The target was endoribonuclease YbeY from a Myxococcales bacterium.

Target sequence: MRRVAATICADWVTDAPTEVSLVITDDAGIRQLNQRWRGKDASTDVLSFPQFDPPVPRSAPCLGDVVISLETAVRQARDAGHGLSDEMIILLVHGLLHLLGCDHMESGEREQMDVLERAWLRRFRVNKGLVQRAGGS

Starting minibinder sequence: PPNLILRLKIYLPNGKIFSYTAEELKELLKKYKNDPSLPEPLRAAAATALPFFDDDDDDDDDELLAYLYKILKEALDEYLKNQ

All structures and binding outcomes described here were predicted from models of the complex, not measured.

The first variant carried Y69A, in the binder's third helix, where the tyrosine had rested against target L70. Checked in silico, it looked like a downgrade in binding. No reliable pose emerged, suggesting that alanine was too small to replace the ring's hydrophobic contact. The starting sequence remained the working design.

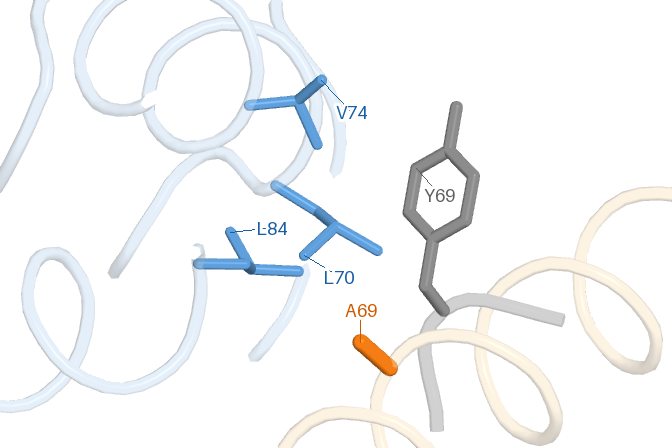
Y69A is shown near target L70, V74 and L84, with the old side chain gray, the new one orange and target residues blue. The close-ups each come from a single predicted structure, whose polar contacts are dashed; the text counts only contacts that most of the models share.

The edit I5T fell in the binder's first strand, where isoleucine had made backbone hydrogen bonds with target T18 and V20 and lain against E19. When it was introduced, the predicted verdict was essentially no change. Threonine preserved these contacts, probably because it shares isoleucine's β-branched shape, which suits a strand. The edit was not retained.

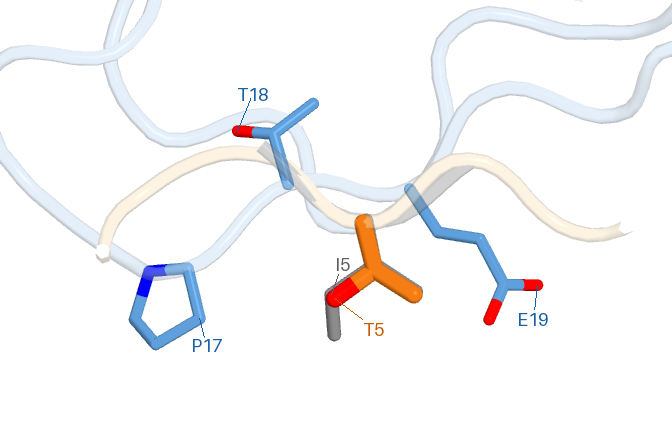
I5T is shown beside target P17, T18 and E19.

P13V, D57S and D62N were made together. In the binder, loop residue P13 had touched target A28 and bonded through its backbone to Q32, loop residue D57 had formed a salt bridge with target R3, and D62 in the third helix had hydrogen-bonded to target S85. As modeled, the combination appeared to impair binding. Its placement was uncertain, leaving the lost rigidity and the lost charges as possible causes. It was discarded.

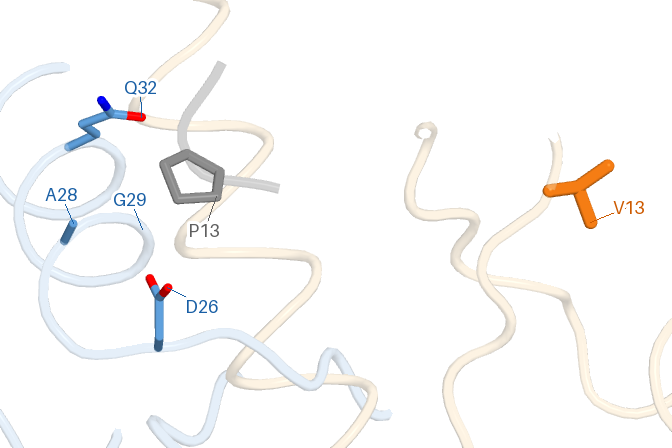
P13V is shown near target D26, A28, G29 and Q32, with the variant laid onto the earlier pose.

Next came R7G with Y69F. Binder R7 had paired its backbone with target V20 and L22 and formed a salt bridge with E19, while binder Y69 had touched target L70. The variant showed reduced predicted binding and was dropped. The model could not place it with confidence. Glycine removes the charge and loosens a strand, although the missing tyrosine hydroxyl may also have mattered.

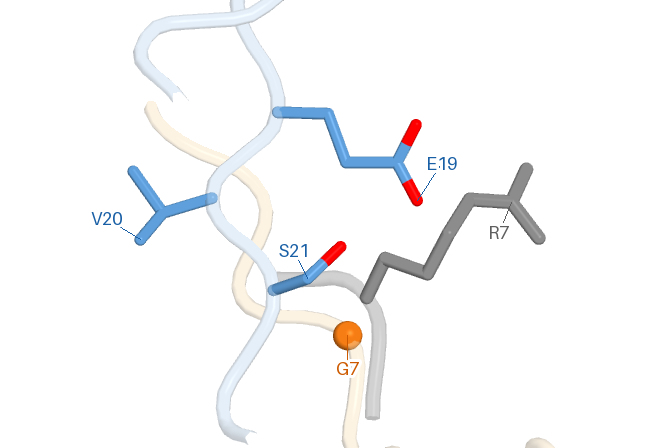
R7G is shown opposite target E19, V20 and S21.

A22Y altered a position in the binder's first helix that had no consistent contact with the target. The computational check pointed to a binding upgrade. Tyrosine lay against target R2 and hydrogen-bonded to it, while binder L4 gained contacts with target T18 and V20 and binder D58 bonded to the backbone of target M1. The larger side chain probably reached a partner that alanine could not. This variant became the working design.

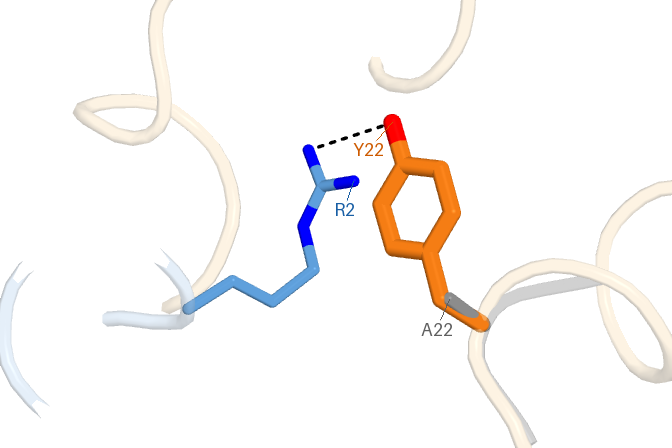
A22Y is shown with target R2.

L4V and I5S changed neighbors in the first strand. Binder L4 had nestled among target A5, A6, C9, V13, T18 and V20, and I5 had touched target P17 and E19. With both introduced, the predicted verdict was impairment. Valine reached only A6 and C9, serine kept only its backbone bonds, and binder N3 lost its bonds to target T14 and D15. The shorter side chains probably left this end of the strand poorly packed, and neither was kept.

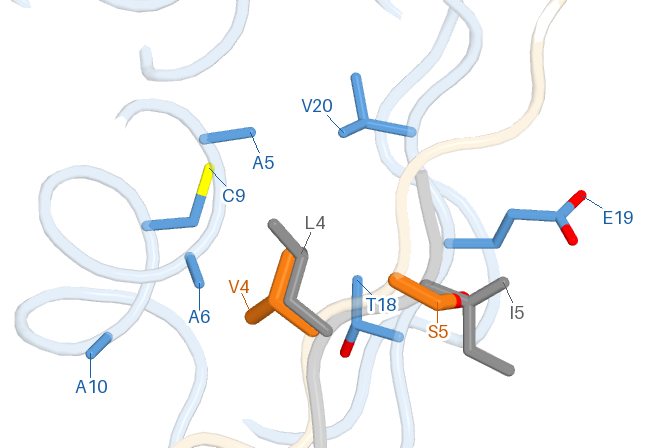
L4V and I5S are shown among target A5, A6, C9, A10, T18, E19 and V20.

I5S was then paired with A66E in the third helix. Binder I5 had lain against target P17 and E19, and A66 against target L70. In the model, this pair appeared to weaken binding and was set aside. Serine again lost the side-chain contacts that threonine had partly offered, and binder N3 again lost its bonds. Glutamate lay against target L84, an unpromising neighbor for a charge, so either edit could have been responsible.

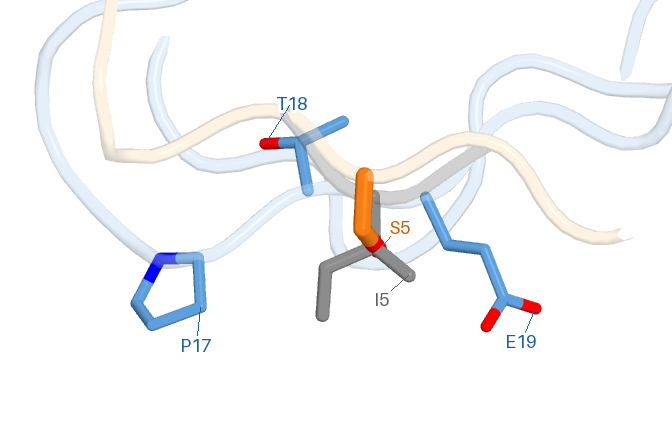
I5S is shown beside target P17, T18 and E19.

D62A and L65I both lay in the third helix. Binder D62 had hydrogen-bonded to target S85 and touched M88, and L65 had rested on target I24. The variant showed improved predicted binding and became the working design. Alanine gave up the hydrogen bond but still touched S85 and M88, isoleucine stayed on I24, and binder L6 gained contact with target L22. Removing a charge beside methionine may have helped, though the edits were not tested separately.

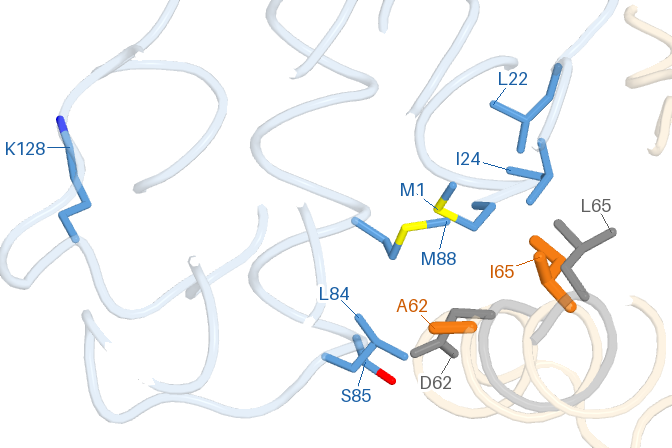
D62A and L65I are shown near target M1, L22, I24, L84, S85, M88 and K128.

P1S at the binder's N terminus was combined with K16Q in its second strand. Neither original residue held a steady contact in the working design. Checked in silico, the pair looked like a binding upgrade. Serine only grazed target A6 and V13, and glutamine made no lasting contact, so the interface offered no clear explanation. Both edits were carried forward.

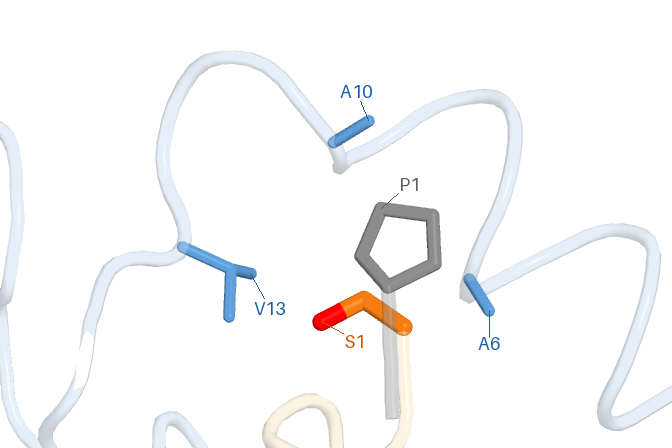
P1S is shown near target A6, A10 and V13.

The next variant combined K9Y in the first strand with D61L in the third helix. Binder K9 had hydrogen-bonded to target S21 and formed a salt bridge with D65. Binder D61 had bonded to the backbone of target M1 and R2 and paired with the charge of R2. Once the edits were introduced, the predicted verdict was severe impairment. Both replacements still touched the target, and the strand pairing survived, but their side-chain hydrogen bonds and salt bridges were gone. Bulk apparently could not replace charge, and the variant was rejected.

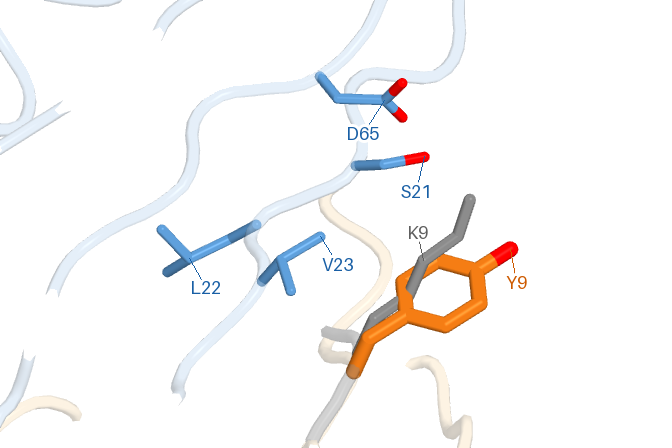
K9Y is shown with target S21, L22, V23 and D65.

N3R, Y11L and I65M were made together. Binder N3, just before the first strand, had bonded to the backbone of target T14 and D15. Y11, in that strand, had touched target T25 and L33, and helical I65 had touched target I24 and M88. The modeled combination appeared to enhance binding and became the working design. Arginine and leucine kept the backbone bonds to T18, I24 and T25, methionine stayed on I24, and contacts with L33 and M88 were lost along with the asparagine's side-chain bonds. Meanwhile, binder P2 settled against target D15 and A16, and binder R7 against S21. A subtle reseating may explain the gain, but no single edit could be credited.

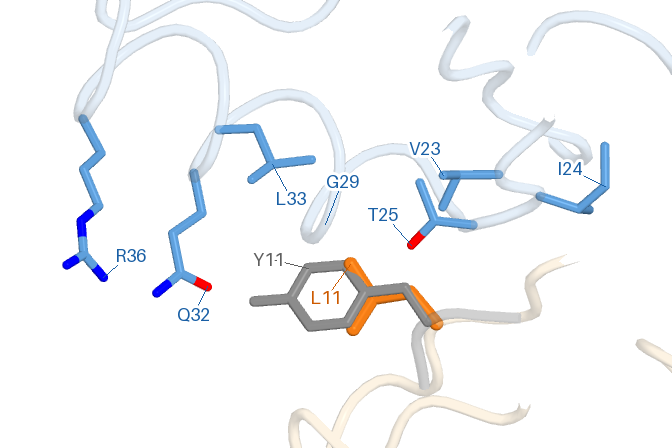
Y11L is shown near target V23, I24, T25, G29, Q32, L33 and R36.

P13N replaced the proline in the loop after the binder's first strand, which by then only brushed target D26. The variant showed greatly reduced predicted binding and was discarded. Asparagine skimmed target D26, A28, G29 and Q32, while binder L4, R7 and D58 lost contact with target V13, S21 and V4, respectively. Proline probably mattered by holding the loop in shape, which would also fit the earlier variant containing P13V.

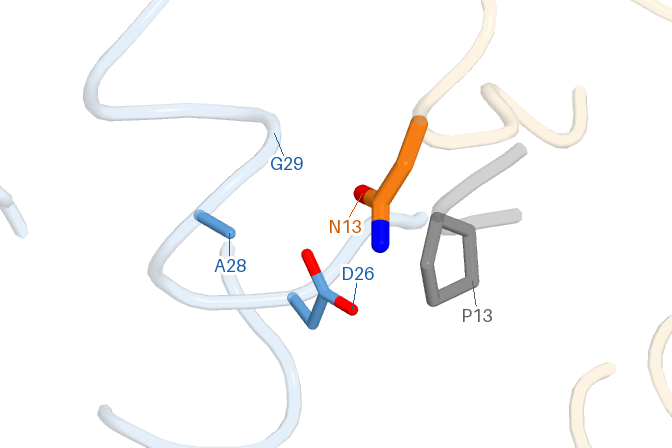
P13N is shown near target D26, A28 and G29.

R7K was combined with A62Y and A66L. Binder R7 had formed a salt bridge with target E19 and touched S21. In the third helix, A62 had fitted against target M1, S85 and M88, while A66 had grazed L70 and L84. The computational check indicated a large binding downgrade. Lysine lost the salt bridge, tyrosine touched L84 and S85 instead of M1 and M88, and leucine pressed on L70 and L84. Binder D58 also lost bonds to the target's N terminus. Added bulk may have displaced the helix, compounding the lost charge pair. None of the edits was kept.

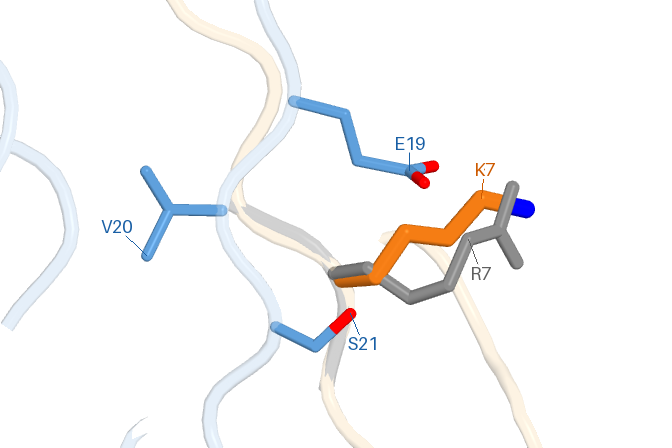
R7K is shown opposite target E19, V20 and S21.

L6M changed a first-strand leucine that had touched target M1, R2 and V20. When it was introduced, the predicted verdict was little or no change. Methionine traded V20 for target L22 and L92, while binder L4 lost contact with target V13 and binder K9 lost its hydrogen bond to S21. Gains and losses seemed to cancel, and leucine was retained.

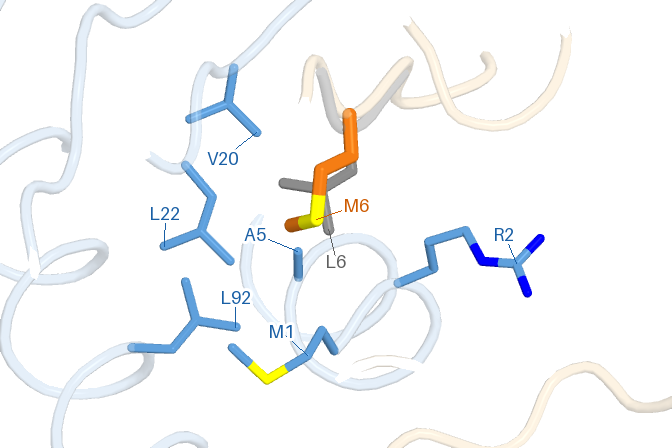
L6M is shown among target M1, R2, A5, V20, L22 and L92.

Another variant carried P2K, D55W and Y69D. Binder P2 had lain along the target loop from T14 to P17, loop residue D55 had grazed target R2, and helical Y69 had covered target I24, T25 and L70. As modeled, the edits appeared to impair binding severely and were dropped. No dependable pose was found. A charge facing hydrophobic I24 and L70 was a plausible cause, but the other edits could have contributed.

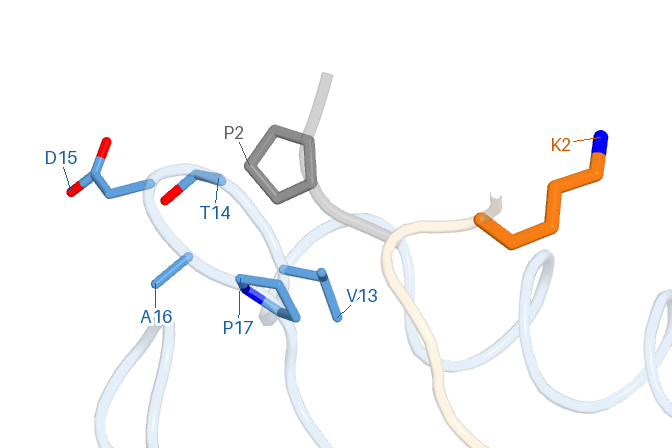
P2K is shown beside target V13 through P17, with the variant laid onto the earlier pose.

I10T in the first strand was paired with D59V in the third helix. Binder I10 had scarcely reached target I24. D59 had touched target S85 and formed a salt bridge with K128, despite lying near the like charge of D86. The variant showed reduced predicted binding and was not adopted. Threonine still grazed I24, and valine touched S85 and bonded to it through the backbone. Losing the salt bridge may have outweighed the relief of repulsion, although a polar residue at position 10 could also have unsettled the binder.

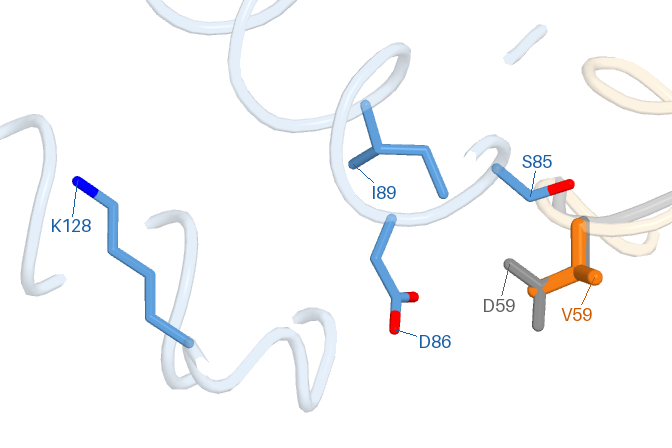
D59V is shown near target S85, D86, I89 and K128.

I10V was then combined with D58N. Binder I10 had made only glancing contact with target I24. D58, early in the third helix, had hydrogen-bonded to the target backbone from M1 through V4, formed a salt bridge with R3 and touched I89. Checked in silico, the pair looked like a major binding downgrade and was rejected. Valine still grazed I24, but asparagine held no steady contact, and binder D59 left target S85. A carboxylate suits the exposed backbone NH groups at the start of a target helix, so losing this cap was the likelier cause.

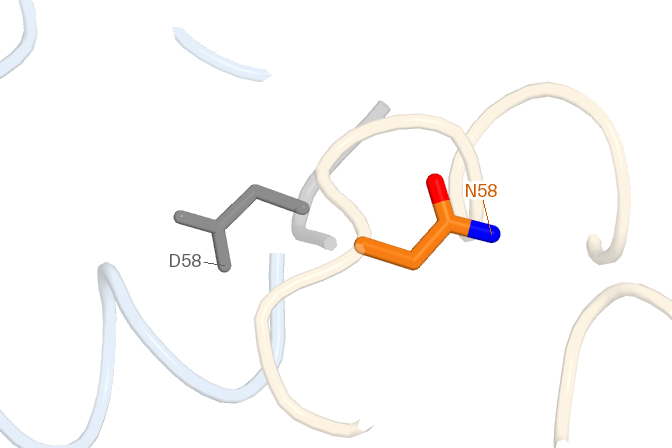
D58N is shown with the old binder laid onto the new pose, with no target residue close enough to be drawn.

L6M was also tried with D58E. Binder L6 had touched target M1, R2 and V20, and D58 had capped the target's N-terminal helix. With both introduced, the predicted verdict was impairment, and the working design stood. Methionine made the same contacts as before. Glutamate kept the salt bridge with target R3 but lost the side-chain bonds to the target backbone. Since L6M alone had been neutral, the extra length of glutamate probably spoiled the cap.

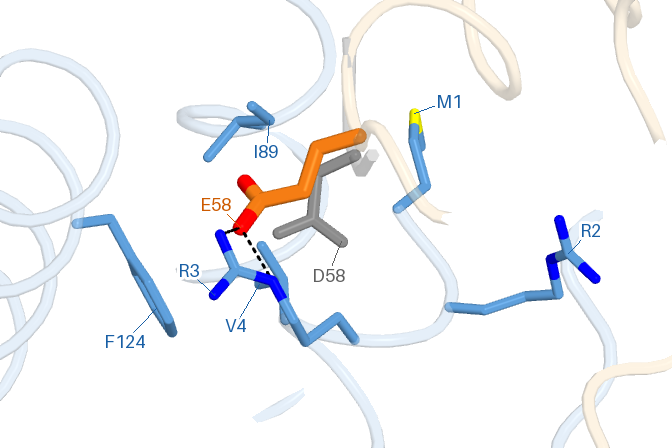
D58E is shown near target M1, R2, R3, V4, I89 and F124.

The best design overall was the one completed by N3R, Y11L and I65M. Relative to the start, it carried P1S, N3R, Y11L, K16Q, A22Y, D62A and L65M. Its predicted binding was far better, and its interface was modeled with confidence.

Final sequence: SPRLILRLKILLPNGQIFSYTYEELKELLKKYKNDPSLPEPLRAAAATALPFFDDDDDDDDAELMAYLYKILKEALDEYLKNQ

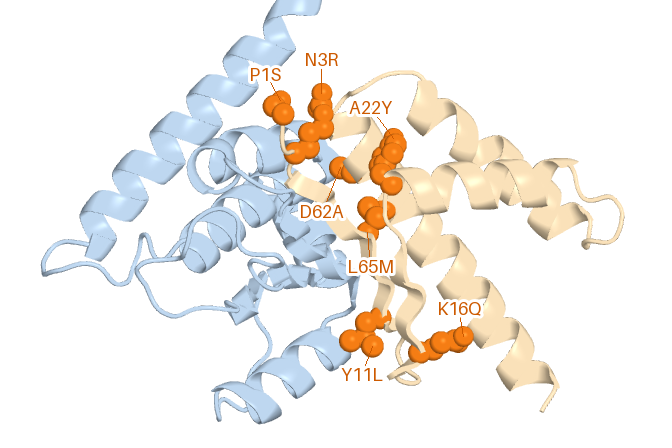
The final complex is shown with the target pale blue, the binder pale orange and the side chains that differ from the start as orange spheres.

For this target, the predictions favored a binder strand, spanning roughly positions 3 to 11, that paired with the target backbone from T18 to T25. Along it, they favored leucine at 4 against the target's first helix, a β-branched residue at 5, and leucine or methionine at 6. Binder R7 and K9 supplied positive charges for target E19 and D65, and proline at 13 appeared to support the following loop.

At the target's N terminus, the models favored aspartate at binder position 58, for both its charge and its length, with D61 and Y22 beside target R2 and D59 opposite K128. Farther along the binder's third helix, they favored small residues at 62 and 66, a hydrophobic residue at 65 against target I24, and tyrosine at 69 against L70. The changes to avoid, though many were tested only in combination, were shortening the side chains at 4 and 5, removing the charge pairs, replacing P13 or Y69, and crowding the helix face with bulky side chains.